# Fitting a minibinder to a DUF2493 protein

This site on the DUF2493 domain-containing protein from Eubacteriales posed a mixed chemical problem. A partner had to satisfy the polar backbone of a strand edge, cover hydrophobic side chains on a neighboring helix and long loop, and accommodate the positive charges among them.

Target sequence: MKVAVIGSRHAGEETYNLILRQLPKGCSQIITGGACGVDALAKRAAAELGVKHTCIRPRYQRYGRSAPLVRNIDIVENADCVLAFWDGQSKGTRHALGCCIKLGKPFKIFLITRHPIRMPNFLQN

The starting binder, 71 residues long, laid its first helix across the site and paired a short strand with the target's.

Starting sequence: MEKELRVYLILLEIIREAFPEHANSEEFKKVLKAFKNAKDEKELKKAKKLFKKLYKKISGKSYFEVEVPNQ

This is the structural model for those sequences.
Amino acid sequence: MKVAVIGSRHAGEETYNLILRQLPKGCSQIITGGACGVDALAKRAAAELGVKHTCIRPRYQRYGRSAPLVRNIDIVENADCVLAFWDGQSKGTRHALGCCIKLGKPFKIFLITRHPIRMPNFLQN
Amino acid sequence: MEKELRVYLILLEIIREAFPEHANSEEFKKVLKAFKNAKDEKELKKAKKLFKKLYKKISGKSYFEVEVPNQ
Repeated sequence: MKVAVIGSRHAGEETYNLILRQLPKGCSQIITGGACGVDALAKRAAAELGVKHTCIRPRYQRYGRSAPLVRNIDIVENADCVLAFWDGQSKGTRHALGCCIKLGKPFKIFLITRHPIRMPNFLQN
Repeated sequence: MEKELRVYLILLEIIREAFPEHANSEEFKKVLKAFKNAKDEKELKKAKKLFKKLYKKISGKSYFEVEVPNQ
């Protein structure tokens, strides 16, 4: 089973331990976007567990400003399921979750923030 | 419970962006109202069931979970 791990650019050792606990037993491959934070912790988890790690990085030369968005689509399409370790604020993670929803990809969100999550903008009306 | 409720509100925002044809439906409005008015875990659980019905209708069938790791 190919598992994509996405999440916030700021994450500590508690999140690392959570990643280790939440990876499914049948995980054969971990896919990340190569960023700091959750991505880096997931790469470390793959090394610790001896699981294949695949990094899909943005291709700025080809896609310019859209490169991170295209990369998120690629990550989600290549995965069998997606684990998001999210502070409730990261826009990159929010976009990746949108990819999951639009593509019908199984996903699971783990909130890793100690802070209140702000009310979404569309509810301000 | 407040963090989980706000995550579902964000997911509804994402659905509105991803499927604008469904964003004005009475079912979407019902789910949104259920989360906005939920005051306890029981009402949150009911709202989550309504969300799952909406999501299944929009996505055809998809698994998801939201977990708030305690403390």

All structures and binding effects described here were computed, with nothing measured. Each trial made its swaps in the running best binder.

## The first helix and its flanks

Trial 1 changed arginine 6 to tryptophan and phenylalanines 19 and 64 to leucine, and predicted affinity decreased. Trp6 reached target Pro120 but gave up the hydrogen bond to the backbone of target Ile117. Leu19 kept target Ile101 while losing target Lys102, and Leu64 still met target Phe107. No single swap could be blamed.

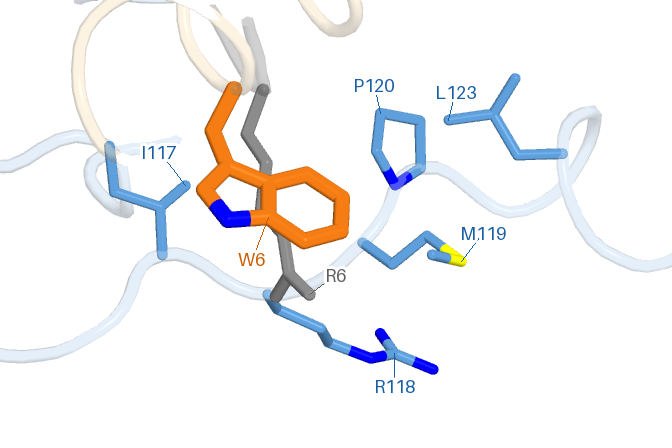
Arginine 6 to tryptophan near target Ile117, Met119 and Pro120, with the old side chain gray, the new one orange and target residues blue. Only one of the repeated predictions is pictured each time, with dashes for its possible hydrogen bonds; the text counts only contacts that most of the models share.

In trial 2, valine 7 to phenylalanine and phenylalanine 64 to leucine made predicted binding much weaker. Val7 had touched target Leu111, and the ring added target Trp86 and Ile109, but binder Glu65 lost its backbone hydrogen bond to target Phe107. Extra bulk under the helix may have disturbed the strand pairing.

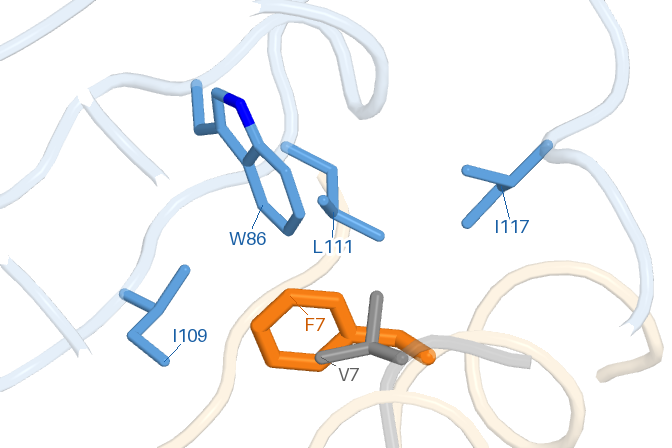
Valine 7 to phenylalanine beside target Trp86, Ile109 and Leu111.

Trial 3 combined leucine 32 to glutamate with tyrosine 55 to asparagine, in the second and third helices, and was expected to reduce affinity. Leu32 had covered target Phe122 and Leu123, and Tyr55 had covered target Ile101. Neither polar replacement held a contact, probably leaving these hydrophobic patches more exposed.

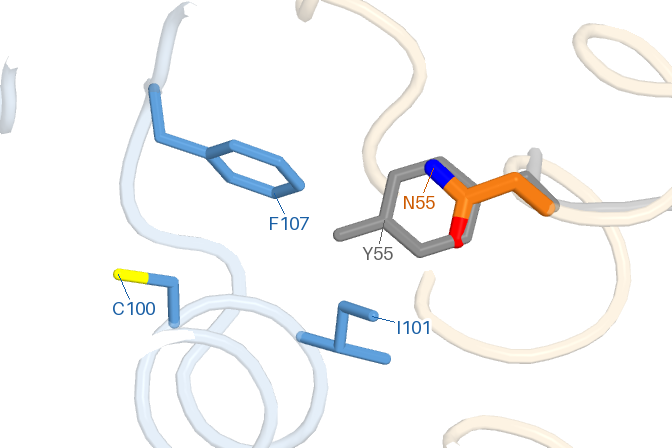
Tyrosine 55 to asparagine near target Ile101 and Phe107.

Trial 4 changed leucine 12 to threonine, glutamate 13 to aspartate and arginine 16 to phenylalanine, and predicted binding was weaker. The shorter Asp13 kept the salt bridge to target Arg94 but no longer lay against it. Binder positions 12 and 16 both let go of target Phe122, suggesting a cost to uncovering that ring.

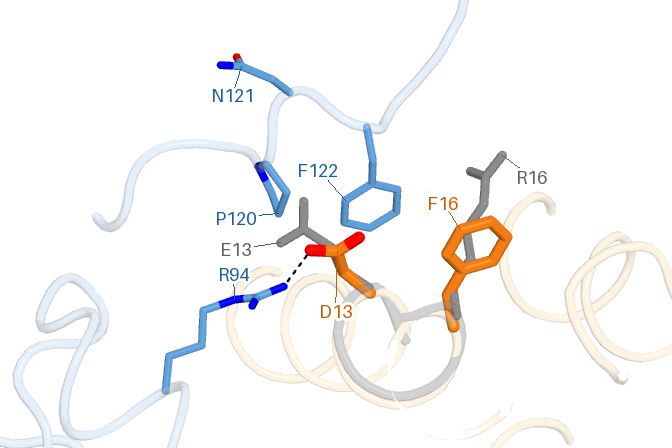
Glutamate 13 to aspartate and arginine 16 to phenylalanine near target Arg94 and Phe122.

## The target's long loop and the adjoining hydrophobic surface

Trial 5, lysine 3 to arginine with alanine 18 to tyrosine, left predicted affinity about the same. Arg3 preserved lysine's hydrogen bond to the backbone of target Thr113 and spread onto target Leu111, Arg114 and Ile117. Tyr18 met target Gly98, whereas alanine had grazed target Lys102. The added contacts brought no evident benefit.

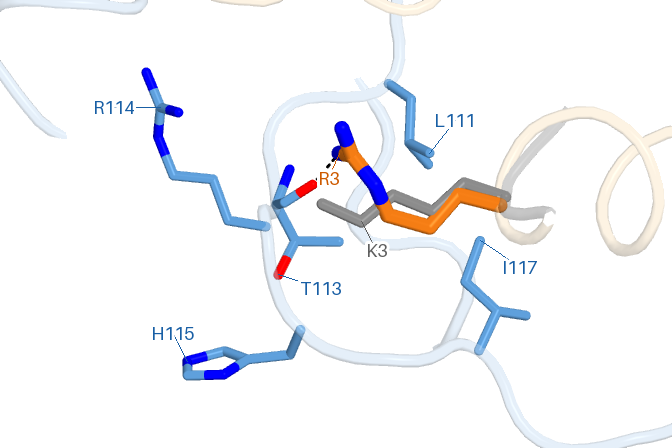
Lysine 3 to arginine near target Leu111, Thr113, Arg114 and Ile117.

Trial 6 paired lysine 3 to arginine with glutamate 65 to aspartate, and predicted affinity increased. Arg3 made the same contacts as in trial 5, and binder Ser62 again gained a hydrogen bond to the backbone of target Gly104. Asp65 retained glutamate's strand pairing and salt bridge to target Lys108, so the contacts did not explain the different outcome. Both swaps entered the running best.

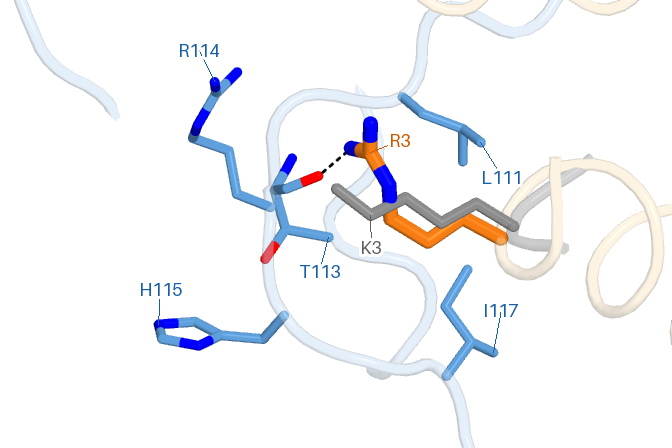
Lysine 3 to arginine beside target Thr113, Arg114 and Ile117.

In trial 7, leucine 11 to alanine and isoleucine 15 to leucine lowered predicted affinity sharply. Position 15 brushed target Ile101 either way, but Ala11 fell short of target Ile109, and binder Ser62 and Tyr63 lost their hydrogen bonds to the target backbone. A cavity beside the strand may have loosened that loop.

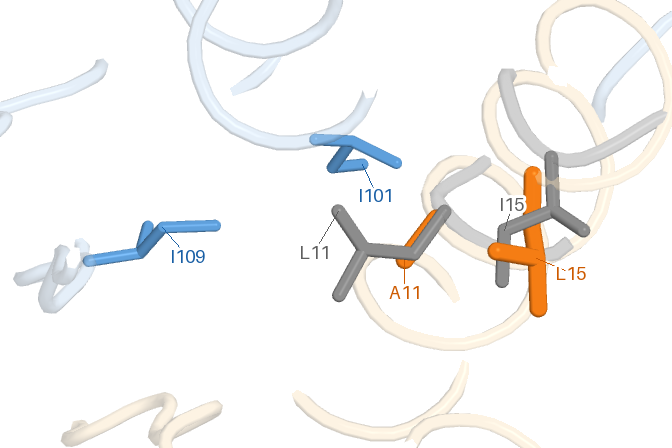
Leucine 11 to alanine and isoleucine 15 to leucine near target Ile101 and Ile109.

Trial 8 changed arginine 6 to threonine, phenylalanine 19 to lysine and proline 69 to lysine, with little effect on predicted binding. Thr6 still touched target Ile117 but lost the hydrogen bond there and the contact with target Met119. Lys19 kept the ring's partners, target Ile101 and Lys102, while Lys69 eased off target Leu111. Arginine's hydrogen bond thus seemed dispensable.

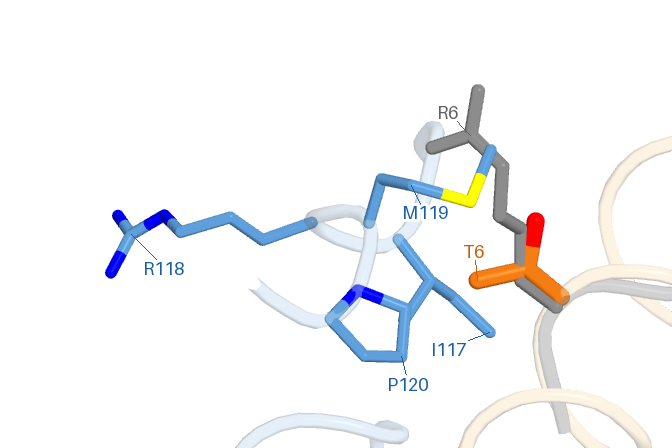
Arginine 6 to threonine near target Ile117 and Met119.

With arginine 3 to serine, glutamate 4 to lysine and tyrosine 63 to proline, trial 9 was expected to reduce affinity. Ser3 lost the bond to target Thr113, and Lys4 gained only a glancing contact with target Leu111. Pro63, which has no amide hydrogen, lost the backbone bond to target Phe107. Either missing bond could have mattered.

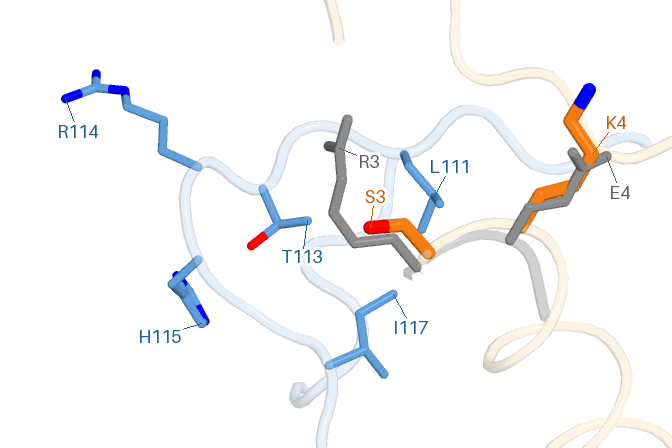
Arginine 3 to serine and glutamate 4 to lysine near target Leu111 and Thr113.

Trial 10 changed arginine 6 to alanine, leucine 32 to tyrosine and tyrosine 63 to lysine, and predicted binding was stronger. Ala6 stayed against target Ile117 and Met119 without arginine's hydrogen bond. Tyr32 added a hydrogen bond to target Asn121 and, joined by binder Phe28, covered target Phe122 and Leu123. A ring with a polar tip plausibly suited that mixed patch. Lys63 left target Pro106 but kept the backbone bond to target Phe107. All three swaps were carried forward, their separate contributions unresolved.

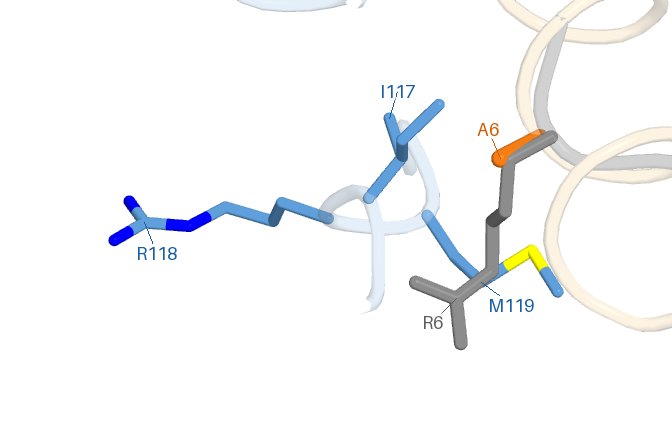
Arginine 6 to alanine near target Ile117 and Met119.

Trial 11 took arginine 3 to tryptophan, arginine 16 to glutamine and tyrosine 55 to lysine, and predicted affinity decreased greatly. Trp3 lost the target's loop, retaining only target Leu111. Gln16 gave up both packing and a hydrogen bond at target Phe122, and Lys55 left target Ile101. These scattered losses probably added up.

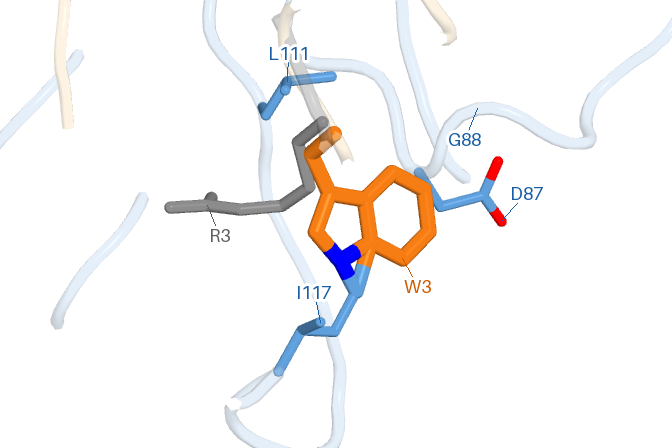
Arginine 3 to tryptophan near target Leu111 and Ile117, with the old binder overlaid on the new pose.

## The paired strand and the helix alongside it

In trial 12, lysine 29 to arginine and valine 68 to isoleucine left predicted binding essentially unchanged. Position 29 lost only a marginal contact with target Leu123, and Ile68 rested on target Leu111 as valine had.

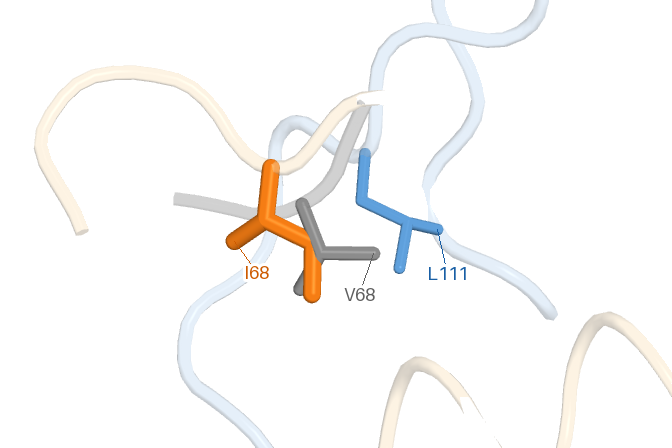
Valine 68 to isoleucine beside target Leu111.

Trial 13 combined leucine 5 to isoleucine, phenylalanine 19 to histidine and proline 69 to valine, and was expected to enhance affinity. Ile5 stayed on target Met119, while His19 traded packing for a hydrogen bond to the backbone of target Ile101. Pro69 had touched target Leu111 and Arg114. Val69 lay against target Leu18, Phe110 and Leu111 and formed a backbone hydrogen bond with the last, so freeing this amide may have extended the strand pairing. The three swaps joined the running best together.

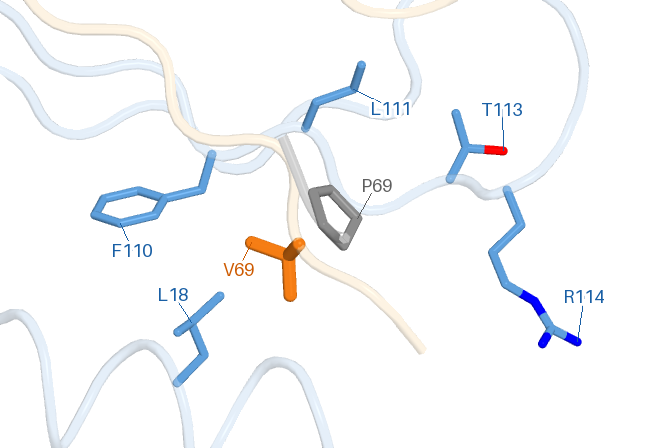
Proline 69 to valine near target Leu18, Phe110 and Leu111.

Trial 14 changed glutamate 17 to aspartate, tyrosine 55 to leucine and aspartate 65 to tyrosine, and predicted affinity fell. Asp17 kept the salt bridge to target Arg94, and Leu55 held target Ile101 while adding target Phe107. Tyr65 reached target Phe110 but forfeited the salt bridge to target Lys108. Binder Ala18 and His19 also lost hydrogen bonds, and the new packing apparently did not compensate.

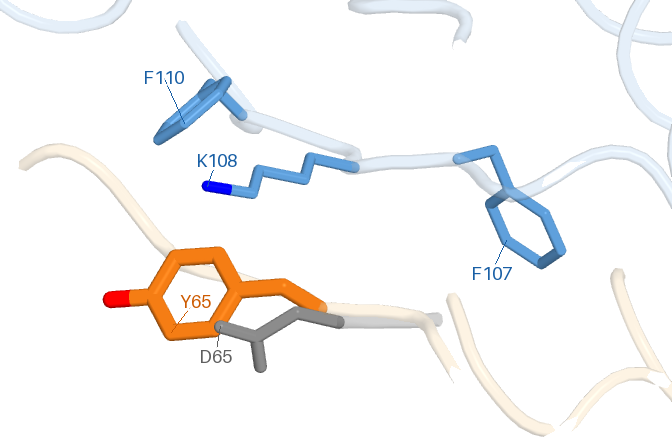
Aspartate 65 to tyrosine near target Phe107, Lys108 and Phe110.

After glutamate 2 to phenylalanine, lysine 63 to arginine and glutamate 67 to lysine in trial 15, predicted affinity held about level. Phe2 settled on target Met119, which glutamate had only skimmed, and positions 63 and 67 kept their backbone bonds. The charge reversal at 67 removed a salt bridge to target Lys108, at a cost that was presumably small or offset.

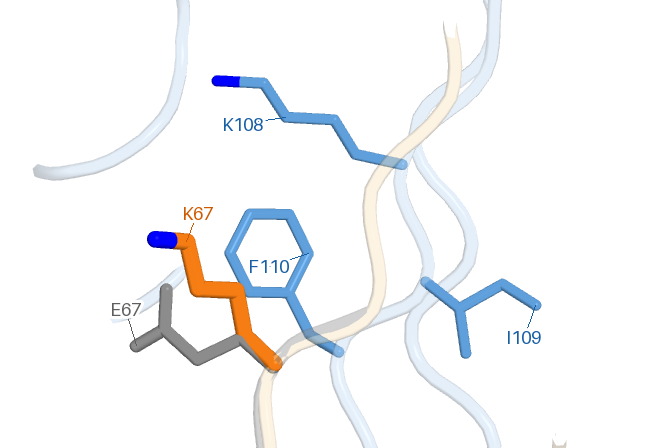
Glutamate 67 to lysine near target Lys108, Ile109 and Phe110.

Trial 16, leucine 12 to tyrosine with lysine 63 to arginine, weakened predicted binding. Arg63 again kept its backbone bond. Tyr12, however, lost leucine's contact with target Phe122, and binder Arg16 lost its hydrogen bond to that residue, suggesting that the larger side chain fitted poorly.

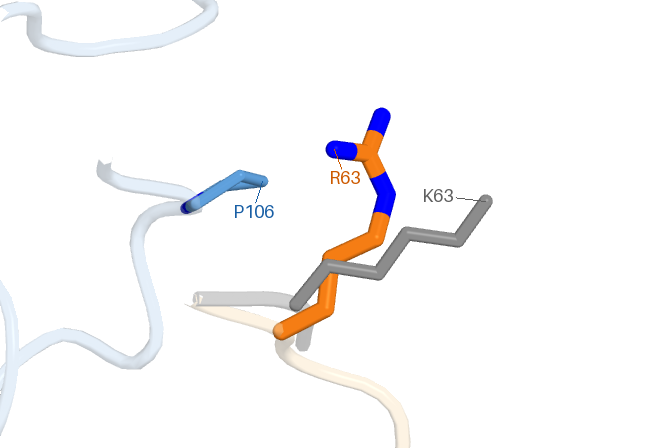
Lysine 63 to arginine beside target Pro106.

Trial 17 changed isoleucine 10 to lysine, leucine 11 to asparagine and valine 69 to isoleucine, and predicted binding was far weaker. Ile69 preserved valine's contacts. Lys10 remained against target Trp86 and Pro120 and gained a hydrogen bond to the backbone of target Gly88, while Asn11 only grazed leucine's former partners, target Phe107 and Ile109. Burying polar groups among these hydrophobic residues likely cost more than the new bond returned.

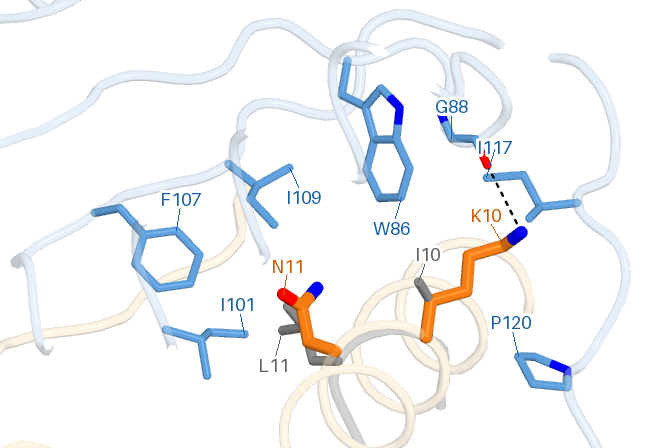
Isoleucine 10 to lysine and leucine 11 to asparagine near target Trp86, Gly88, Phe107 and Ile109.

In trial 18, isoleucine 5 to leucine, leucine 12 to asparagine and lysine 29 to methionine decreased predicted affinity. Leu5 still met target Met119, and Met29 shed a faint contact with target Leu123. Asn12 and binder Phe28 both left target Phe122, and binder Tyr32 lost its bond to target Asn121, as though that whole cluster had loosened.

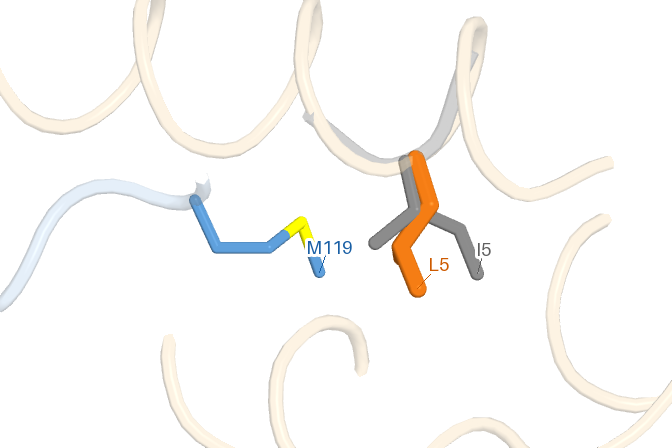
Isoleucine 5 to leucine beside target Met119.

Trial 19 changed isoleucine 5 to leucine, glutamate 67 to isoleucine and glutamine 71 to methionine, and predicted binding hardly moved. Leu5 kept target Met119, and Met71 exchanged a hydrogen bond to target Ile112 for contact with target Glu14. Ile67 maintained the strand pairing, though the salt bridges from binder positions 65 and 67 to target Lys108 vanished. Those charge pairs appeared nonessential.

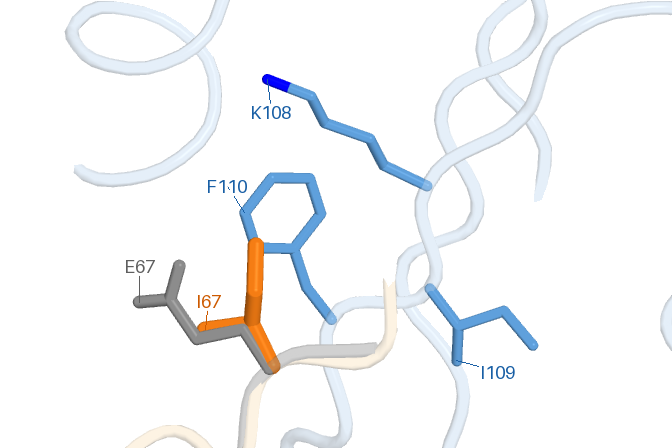
Glutamate 67 to isoleucine near target Lys108, Ile109 and Phe110.

## The whole interface

The overall best design came from trial 13 and included the swaps from trials 6 and 10. Its interface was confidently modelled, and its predicted binding was far stronger than the starting binder's.

Final sequence: MEREIAVYLILLEIIREAHPEHANSEEFKKVYKAFKNAKDEKELKKAKKLFKKLYKKISGKSKFDVEVVNQ

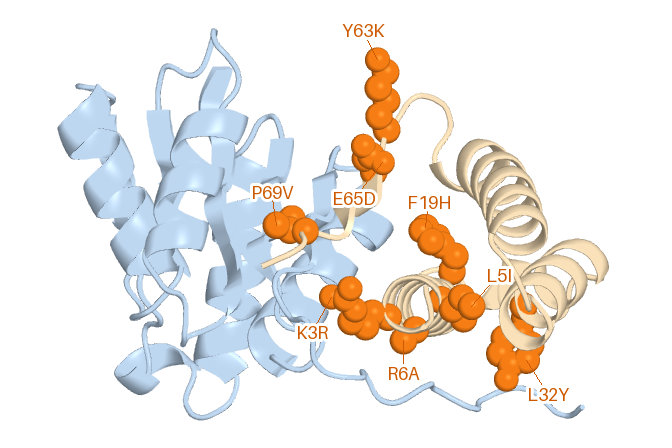
The final complex, with the target pale blue, the binder pale orange and side chains that differ from the start as orange spheres.

Because swaps came in groups, the preferences of single positions remained inferences. The predictions favored backbone pairing from binder positions 63, 65, 67 and 69 to target Phe107, Ile109 and Leu111, with aspartate at 65, valine at 69 and latitude at 67. Alongside, they favored aliphatic side chains at binder positions 7, 10 and 11, and binder Leu12, Arg16, Phe28 and Tyr32 around target Phe122.

At the edges, the favored design placed Arg3 by target Thr113, a small Ala6 against the target's loop, and His19 and Tyr55 at target Ile101. Binder Glu13 and Glu17 paired with target Arg94, although removing their charges was never tested. The predictions disfavored designs with proline at binder position 63, large rings at 6, 7 or 12, a charge at 10, or small or polar side chains at 11 and 12, even when those designs made new contacts.